# Side-chain replacements in a minibinder against ribosomal protein uL18

The target is the bacterial large ribosomal subunit protein uL18.

Target sequence: MVSKVSVTRRAGRVRRKLKAVATERPRLSVYRSSKHIYAQVIDDVKGHTLAAASSLDKDLREKLKTGADVDAAGVVGKLIAERAKKAGIDKVVFDRGPYIYHGRVKALADAAREGGLEF

Starting minibinder sequence: HSEGETEEERKDKEWVAEAAEFVLEMGVQQGKISKRQARRIMRKVKRGLKSEKKFKYLLRLTKRFMKHMTMAQFLKALQAFAAQ

Co-folded model of the target and the binder:
Amino acid sequence: MVSKVSVTRRAGRVRRKLKAVATERPRLSVYRSSKHIYAQVIDDVKGHTLAAASSLDKDLREKLKTGADVDAAGVVGKLIAERAKKAGIDKVVFDRGPYIYHGRVKALADAAREGGLEF
Amino acid sequence: HSEGETEEERKDKEWVAEAAEFVLEMGVQQGKISKRQARRIMRKVKRGLKSEKKFKYLLRLTKRFMKHMTMAQFLKALQAFAAQ
Repeated sequence: MVSKVSVTRRAGRVRRKLKAVATERPRLSVYRSSKHIYAQVIDDVKGHTLAAASSLDKDLREKLKTGADVDAAGVVGKLIAERAKKAGIDKVVFDRGPYIYHGRVKALADAAREGGLEF
Repeated sequence: HSEGETEEERKDKEWVAEAAEFVLEMGVQQGKISKRQARRIMRKVKRGLKSEKKFKYLLRLTKRFMKHMTMAQFLKALQAFAAQ
């Protein structure tokens, strides 16, 4: 069983690796609530969003039954990949935040890769 | 009509409220605001939707959030809105 201290150190090492790679790539960040999932491709140097997609998008919220399931996460993942490609971005660093790589977060990431984003 | 609200305006108000709720929930999750602060801000947002001036401001802010504004920027904007 992994202790809390060991988990914290592992997270710190992953974050340092992401920073080193991010000097060349924008960051794909994921935010998740009980009702929605939101993805941004962020230019950390300039401090602004290059592309965004979410279950809150006006067009998607009319098409989706819910923003809370794996299906919605997949739709958002495909959309963020499409929008990133239009912005000239094909390579990103994935930042899952505090979430476990599972369920909706994994579905979003898998769909984004299928849509052509490399990470 | 006698209430002065179209179906489009009603849907936009729901969208603004939903986006604000999401961002406030993220702020609580990240420890940036308390649940009590989030409820207070949400009350101010809901009241603001009844004012044409404040509704137009909140709608514009929500549109920017969906395209260019970061999560942190939108949260700060909602905090500033509620402090007025």

All structures and changes in binding described here are computed predictions, not experimental observations.

## Helix 1 and helix 4

Step 1 replaces a residue in binder helix 1, F to W at position 22, and the modelled interaction gets weaker. F22 rests against target Y31, S33, H36, Y38 and L56, whereas tryptophan keeps only the tyrosines. Binder Q29 and F65 also lose their hydrogen bonds to target Y99 and Y38, suggesting that the larger ring disturbs the surrounding fit. The starting design remains the template, the best design so far.

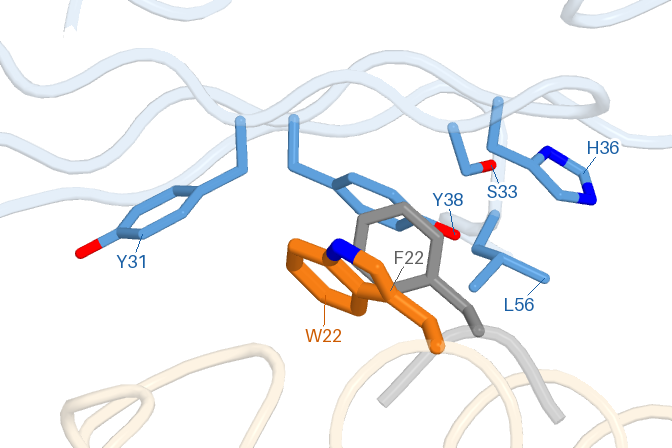
F to W at position 22, with the old side chain gray, the new one orange, and target Y31, S33, H36, Y38 and L56 blue. Throughout, dashed lines are the polar contacts of just the one model drawn; the description keeps to bonds found in a majority of the models.

Step 2 combines M to Y at position 26 with M to Y at position 71, for a predicted loss. In helix 1, M26 lies against target Y31, R32 and S33, but its replacement finds no stable partner. In helix 4, position 71 trades target Y31 and Y38 for Q40. Flexible methionines may fit more easily, though either replacement could be responsible.

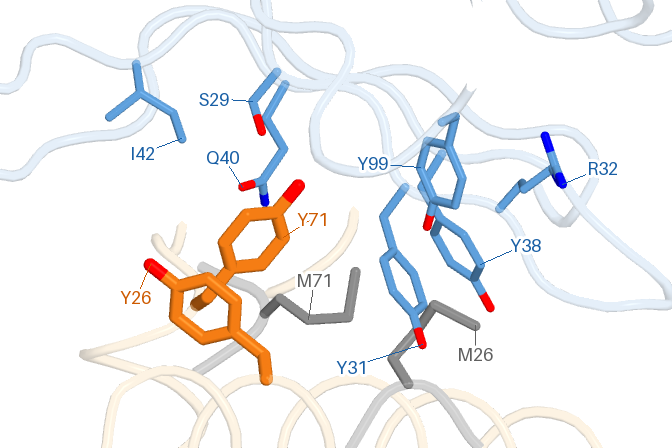
M to Y at positions 26 and 71, with target residues including Y31, R32, Y38 and Q40.

Step 3, W to E at position 15 in helix 1, weakens the modelled interaction. The tryptophan donates a hydrogen bond to the backbone of target L56 and lies against K58 and R61. Glutamate only grazes R61, so a complementary charge seems a poor substitute for the broad indole ring.

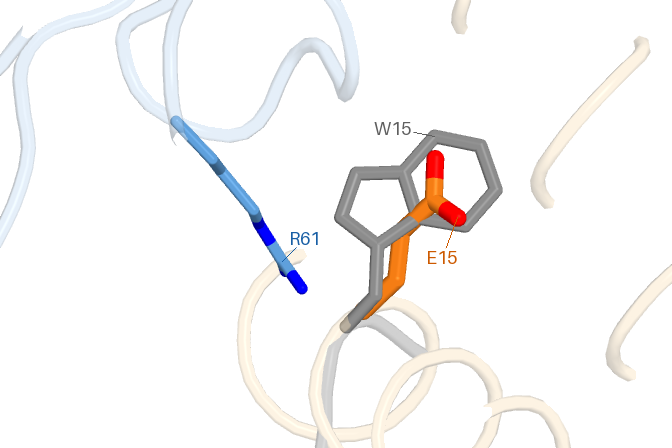
W to E at position 15 near target R61, with the old binder superimposed on the new pose.

In step 4, F to I at position 22 and Q to T at position 73 give a predicted loss. Isoleucine retains target H36 and L56 but gives up Y31, S33 and Y38. In helix 4, position 73 loses a marginal contact with target G47. Reduced packing at 22 is a plausible cause, but the pair does not isolate it.

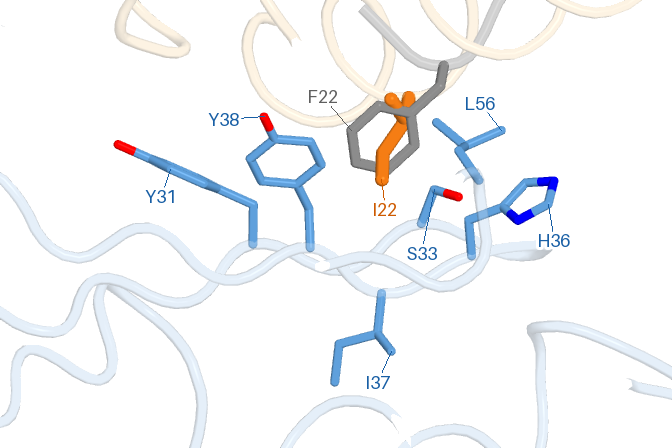
F to I at position 22, with target Y31, S33, H36, I37, Y38 and L56.

Step 5 tries W to D at position 15, and the result is a predicted loss. Aspartate has neither the ring that covers target K58 and R61 nor the donor for the L56 backbone. The variant cannot be placed reliably on the target, so its new contacts are unknown.

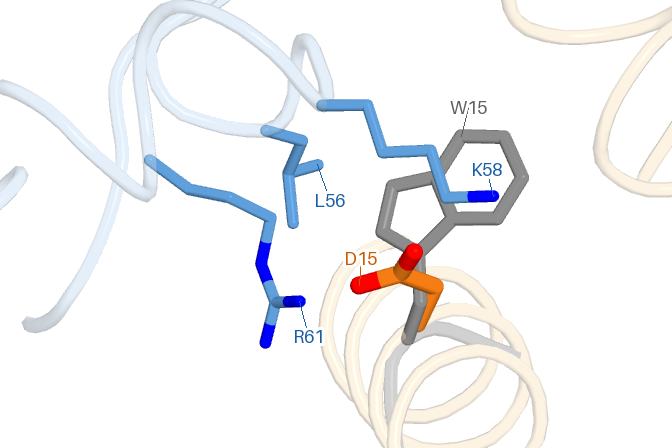
W to D at position 15, with the variant overlaid on the template's pose beside target L56, K58 and R61.

With W to K at position 15 in step 6, the modelled interaction gets weaker. Lysine holds no lasting contact in place of the tryptophan's, and binder D12 loses its salt bridge to target K58. Repulsion from target K58 and R61 may contribute. New contacts from binder E25 to target S33 and S34 apparently do not compensate.

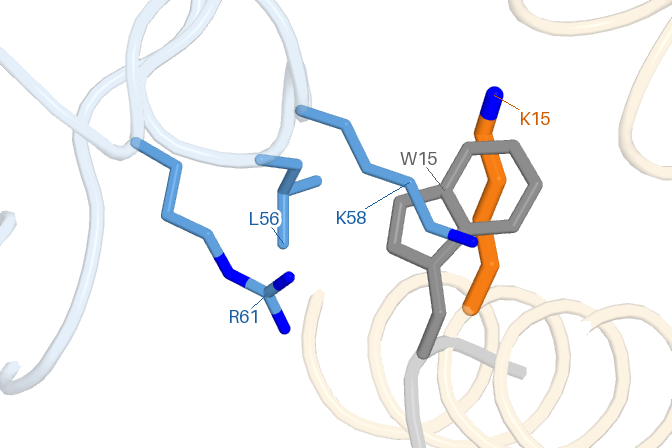
W to K at position 15, with target L56, K58 and R61.

## The loop between helices 3 and 4

Step 7, T to N at position 70, brings a predicted gain. The threonine in this binder loop only brushes target Q40, G47 and T49. With asparagine, the residue's backbone forms a hydrogen bond to T49, on a target strand. The side chain may therefore act indirectly, through the shape of the loop. N70 enters the template.

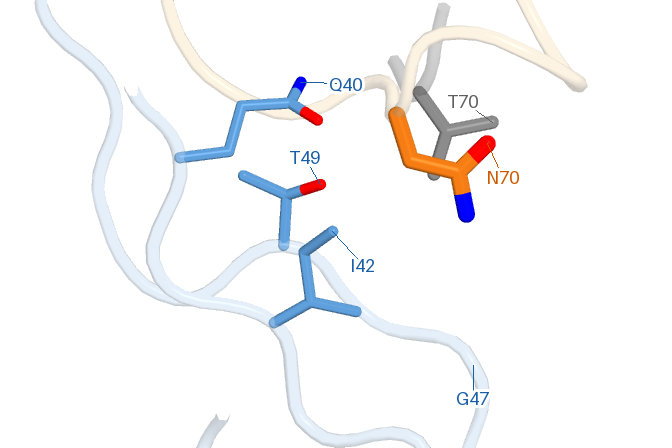
T to N at position 70, with target Q40, I42, G47 and T49.

## The contact face of helix 1

Step 8 pairs F to D at position 22 with M to F at position 26, and the modelled interaction gets stronger. Aspartate covers less of the target than F22, but forms hydrogen bonds with target S33 and Y38, whose hydroxyls suit a carboxylate. F26 gives up methionine's contacts with target R32 and S33, stays against Y31 and bonds to it through its own backbone.

Elsewhere, binder W15 gains packing against target L56, and binder M66 against target D57. Neither replacement can be credited alone, and both join the template.

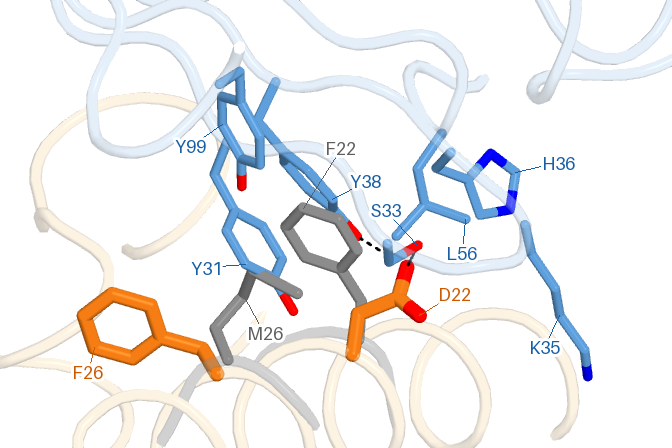
F to D at position 22 and M to F at position 26, with target residues including Y31, S33, H36 and Y38.

Step 9 makes A to M at position 19, with a large predicted loss. Alanine just reaches target Y38 and L56. Methionine presses against both, while binder M66 loses its hold on L56. The longer side chain probably crowds a space that its neighbours already use, so added contact at one position need not help the whole interface.

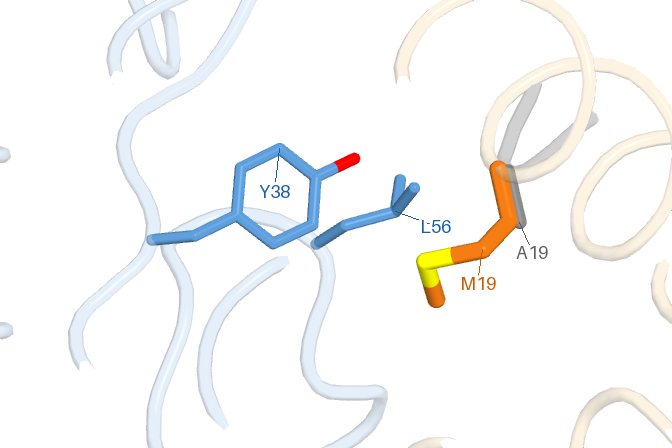
A to M at position 19, with target Y38 and L56.

Step 10 applies W to E at position 15 to the current template, and the modelled interaction becomes much weaker. Glutamate merely skims target L56 and R61, without the tryptophan's hydrogen bond or packing. The binder shifts, its E18 leaves target L56, and its Q73 loses a hydrogen bond to the backbone of target G47. W15 thus appears to help position distant parts of the interface.

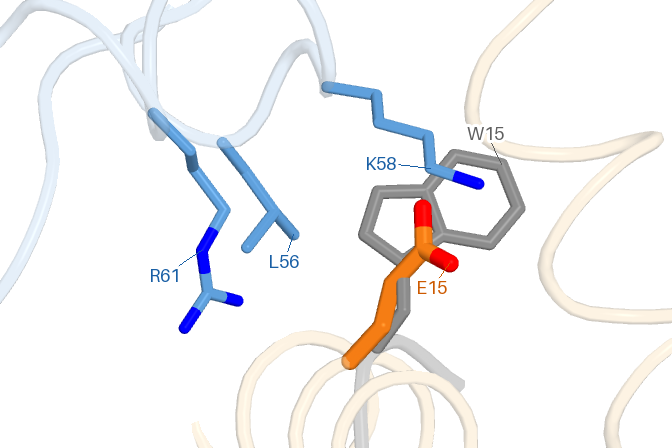
W to E at position 15, with target L56, K58 and R61.

In step 11, F to E at position 26 produces a predicted loss. The packing and backbone hydrogen bond with target Y31 disappear, leaving faint contact with R32 and Y99. Binder M69 settles against target Y38, Q40 and A52, but binder E25 and Q73 lose contacts. A charged side chain seems less suited than phenylalanine to the target's tyrosine ring.

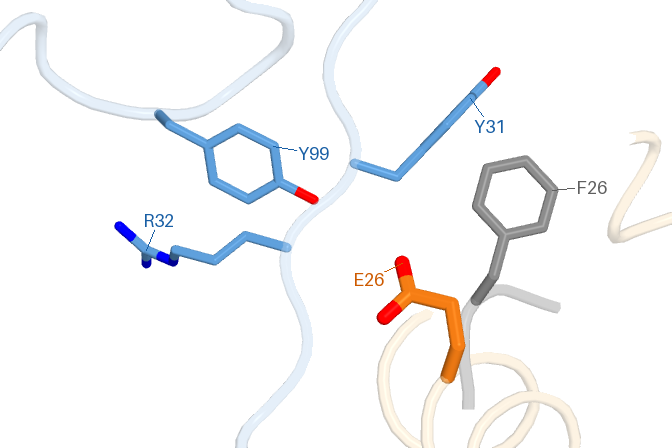
F to E at position 26, with target Y31, R32 and Y99.

Step 12 is W to M at position 15, and the modelled interaction weakens. Methionine still lies against target L56, but cannot donate a hydrogen bond to its backbone and no longer covers K58 or R61. Hydrophobic character alone appears insufficient here. The template remains that of step 8.

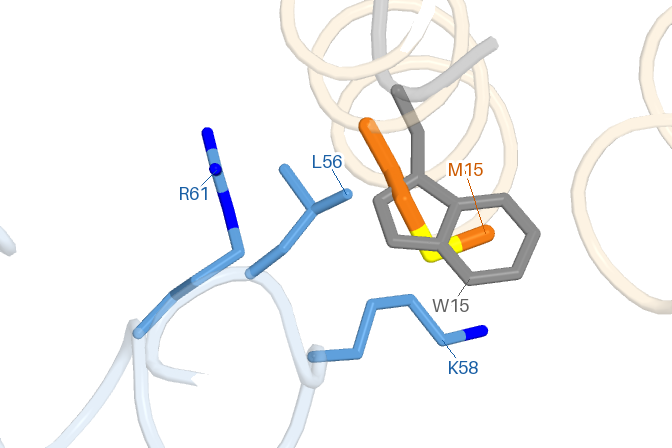
W to M at position 15, with target L56, K58 and R61.

## The loop and the helices around the interface

Step 13, N to T at position 70, restores the starting residue and yields a predicted gain. Position 70 gives up its backbone hydrogen bond to target T49 and nestles against I42 and H48. The backbones of binder K67 and H68 now bond to target T49, and that of binder M71 to target Q40.

This outcome runs opposite to step 7. Binder D22 and F26 may have changed how the loop meets the target, though variability between predictions could also contribute. T70 is carried forward.

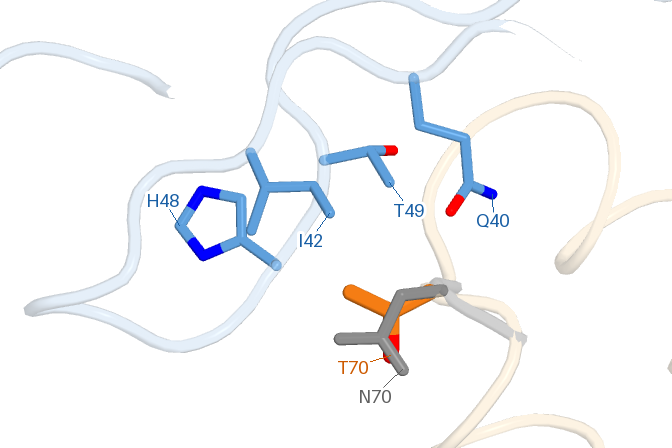
N to T at position 70, with target Q40, I42, H48 and T49.

Step 14 combines E to L at position 18 and M to L at position 66, and the predicted loss is large. In helix 1, leucine keeps contact with target L56 but forfeits glutamate's salt bridge to R61 and hydrogen bond to H36. In helix 3, methionine's packing against target L56 and D57 gives way to glancing contacts. The backbone bonds from binder K67 and M71 also go. Lost polar pairing and poorer shape could both contribute.

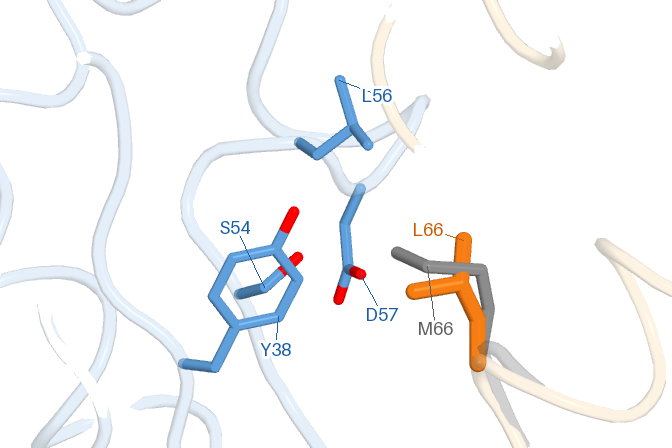
M to L at position 66, with target Y38, S54, L56 and D57.

In step 15, K to D at position 11 and E to D at position 25 leave the modelled interaction about the same. Both lie in helix 1. Position 11 hardly reaches target R61 with either charge. The shorter D25 no longer rests on target S33, and binder E21 loses its salt bridge to target K35, which suggests these contacts are dispensable. The template stays as it is.

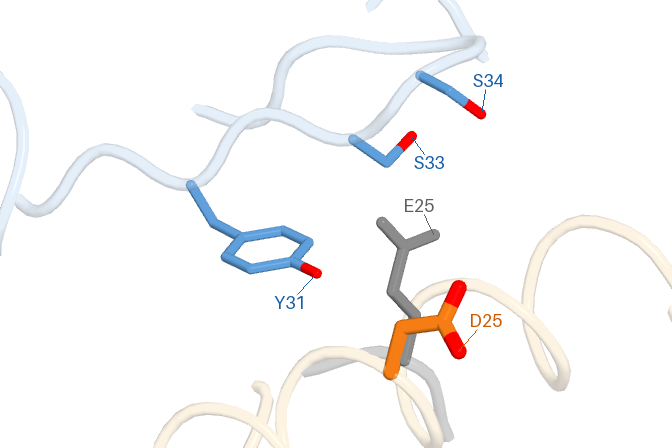
E to D at position 25, with target Y31, S33 and S34.

Step 16 makes K to R at position 46 and H to T at position 68, with no appreciable predicted change. Position 46, in helix 2, has no persistent target contact either way. Position 68, in helix 3, bonds to target T49 through its backbone, which threonine does as well as histidine. Neither replacement is kept.

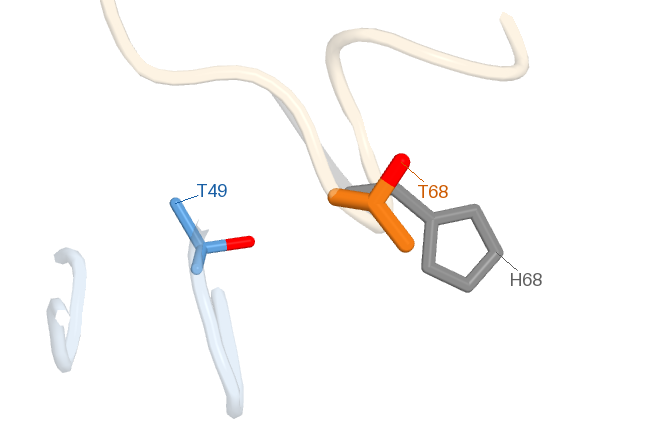
H to T at position 68, with target T49.

After R to Y at position 40 in step 17, the modelled interaction is essentially unchanged. Neither side chain at this helix 2 position engages the target steadily, which probably explains the indifference. The template retains R40.

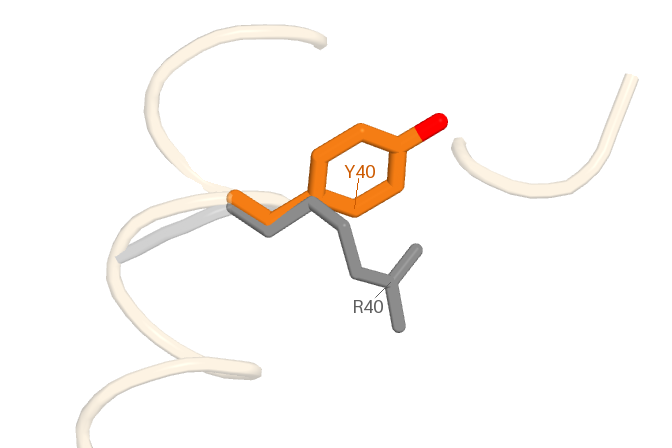
R to Y at position 40, with no target residue near enough to be drawn.

## The resulting design and what the predictions favor

The best design overall is the template from step 13, with a large predicted gain over the start. Because position 70 returns to threonine, it differs only by F to D at position 22 and M to F at position 26.

Final sequence: HSEGETEEERKDKEWVAEAAEDVLEFGVQQGKISKRQARRIMRKVKRGLKSEKKFKYLLRLTKRFMKHMTMAQFLKALQAFAAQ

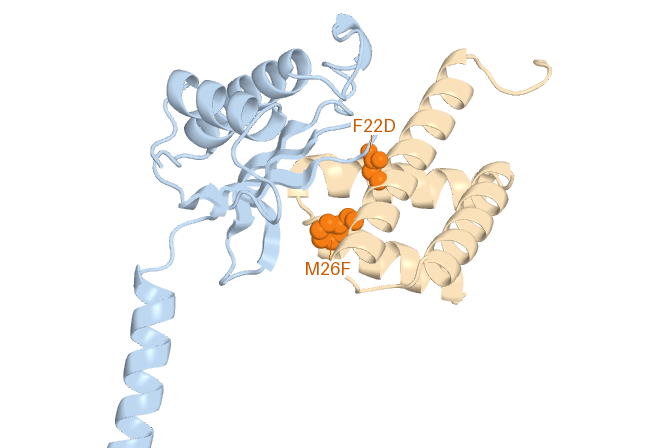
The whole final complex, with the target pale blue, the binder pale orange and the side chains that differ from the start as orange spheres.

Along binder helix 1, the predictions favor tryptophan at 15, which combines a hydrogen bond to the target L56 backbone with a broad surface against L56, K58 and R61. They favor a small residue at 19, and the pairing of aspartate at 22, for the hydroxyls of target S33 and Y38, with phenylalanine at 26, for target Y31. They also favor keeping binder E18, which reaches target H36 and R61, and the flexible M66 and M71, although the evidence for these comes from paired replacements.

Binder residues 67 to 71 hold target Q40 and T49 through backbone hydrogen bonds, and threonine is preferred at 70 once D22 and F26 are present. The replacements tried at binder positions 11, 25, 40, 46 and 68 make little predicted difference.

The predictions argue against charged residues or methionine at 15, methionine's bulk at 19, tryptophan at 22 and glutamate at 26. They also disfavor tyrosines together at 26 and 71, leucines together at 18 and 66, and isoleucine at 22 combined with threonine at 73.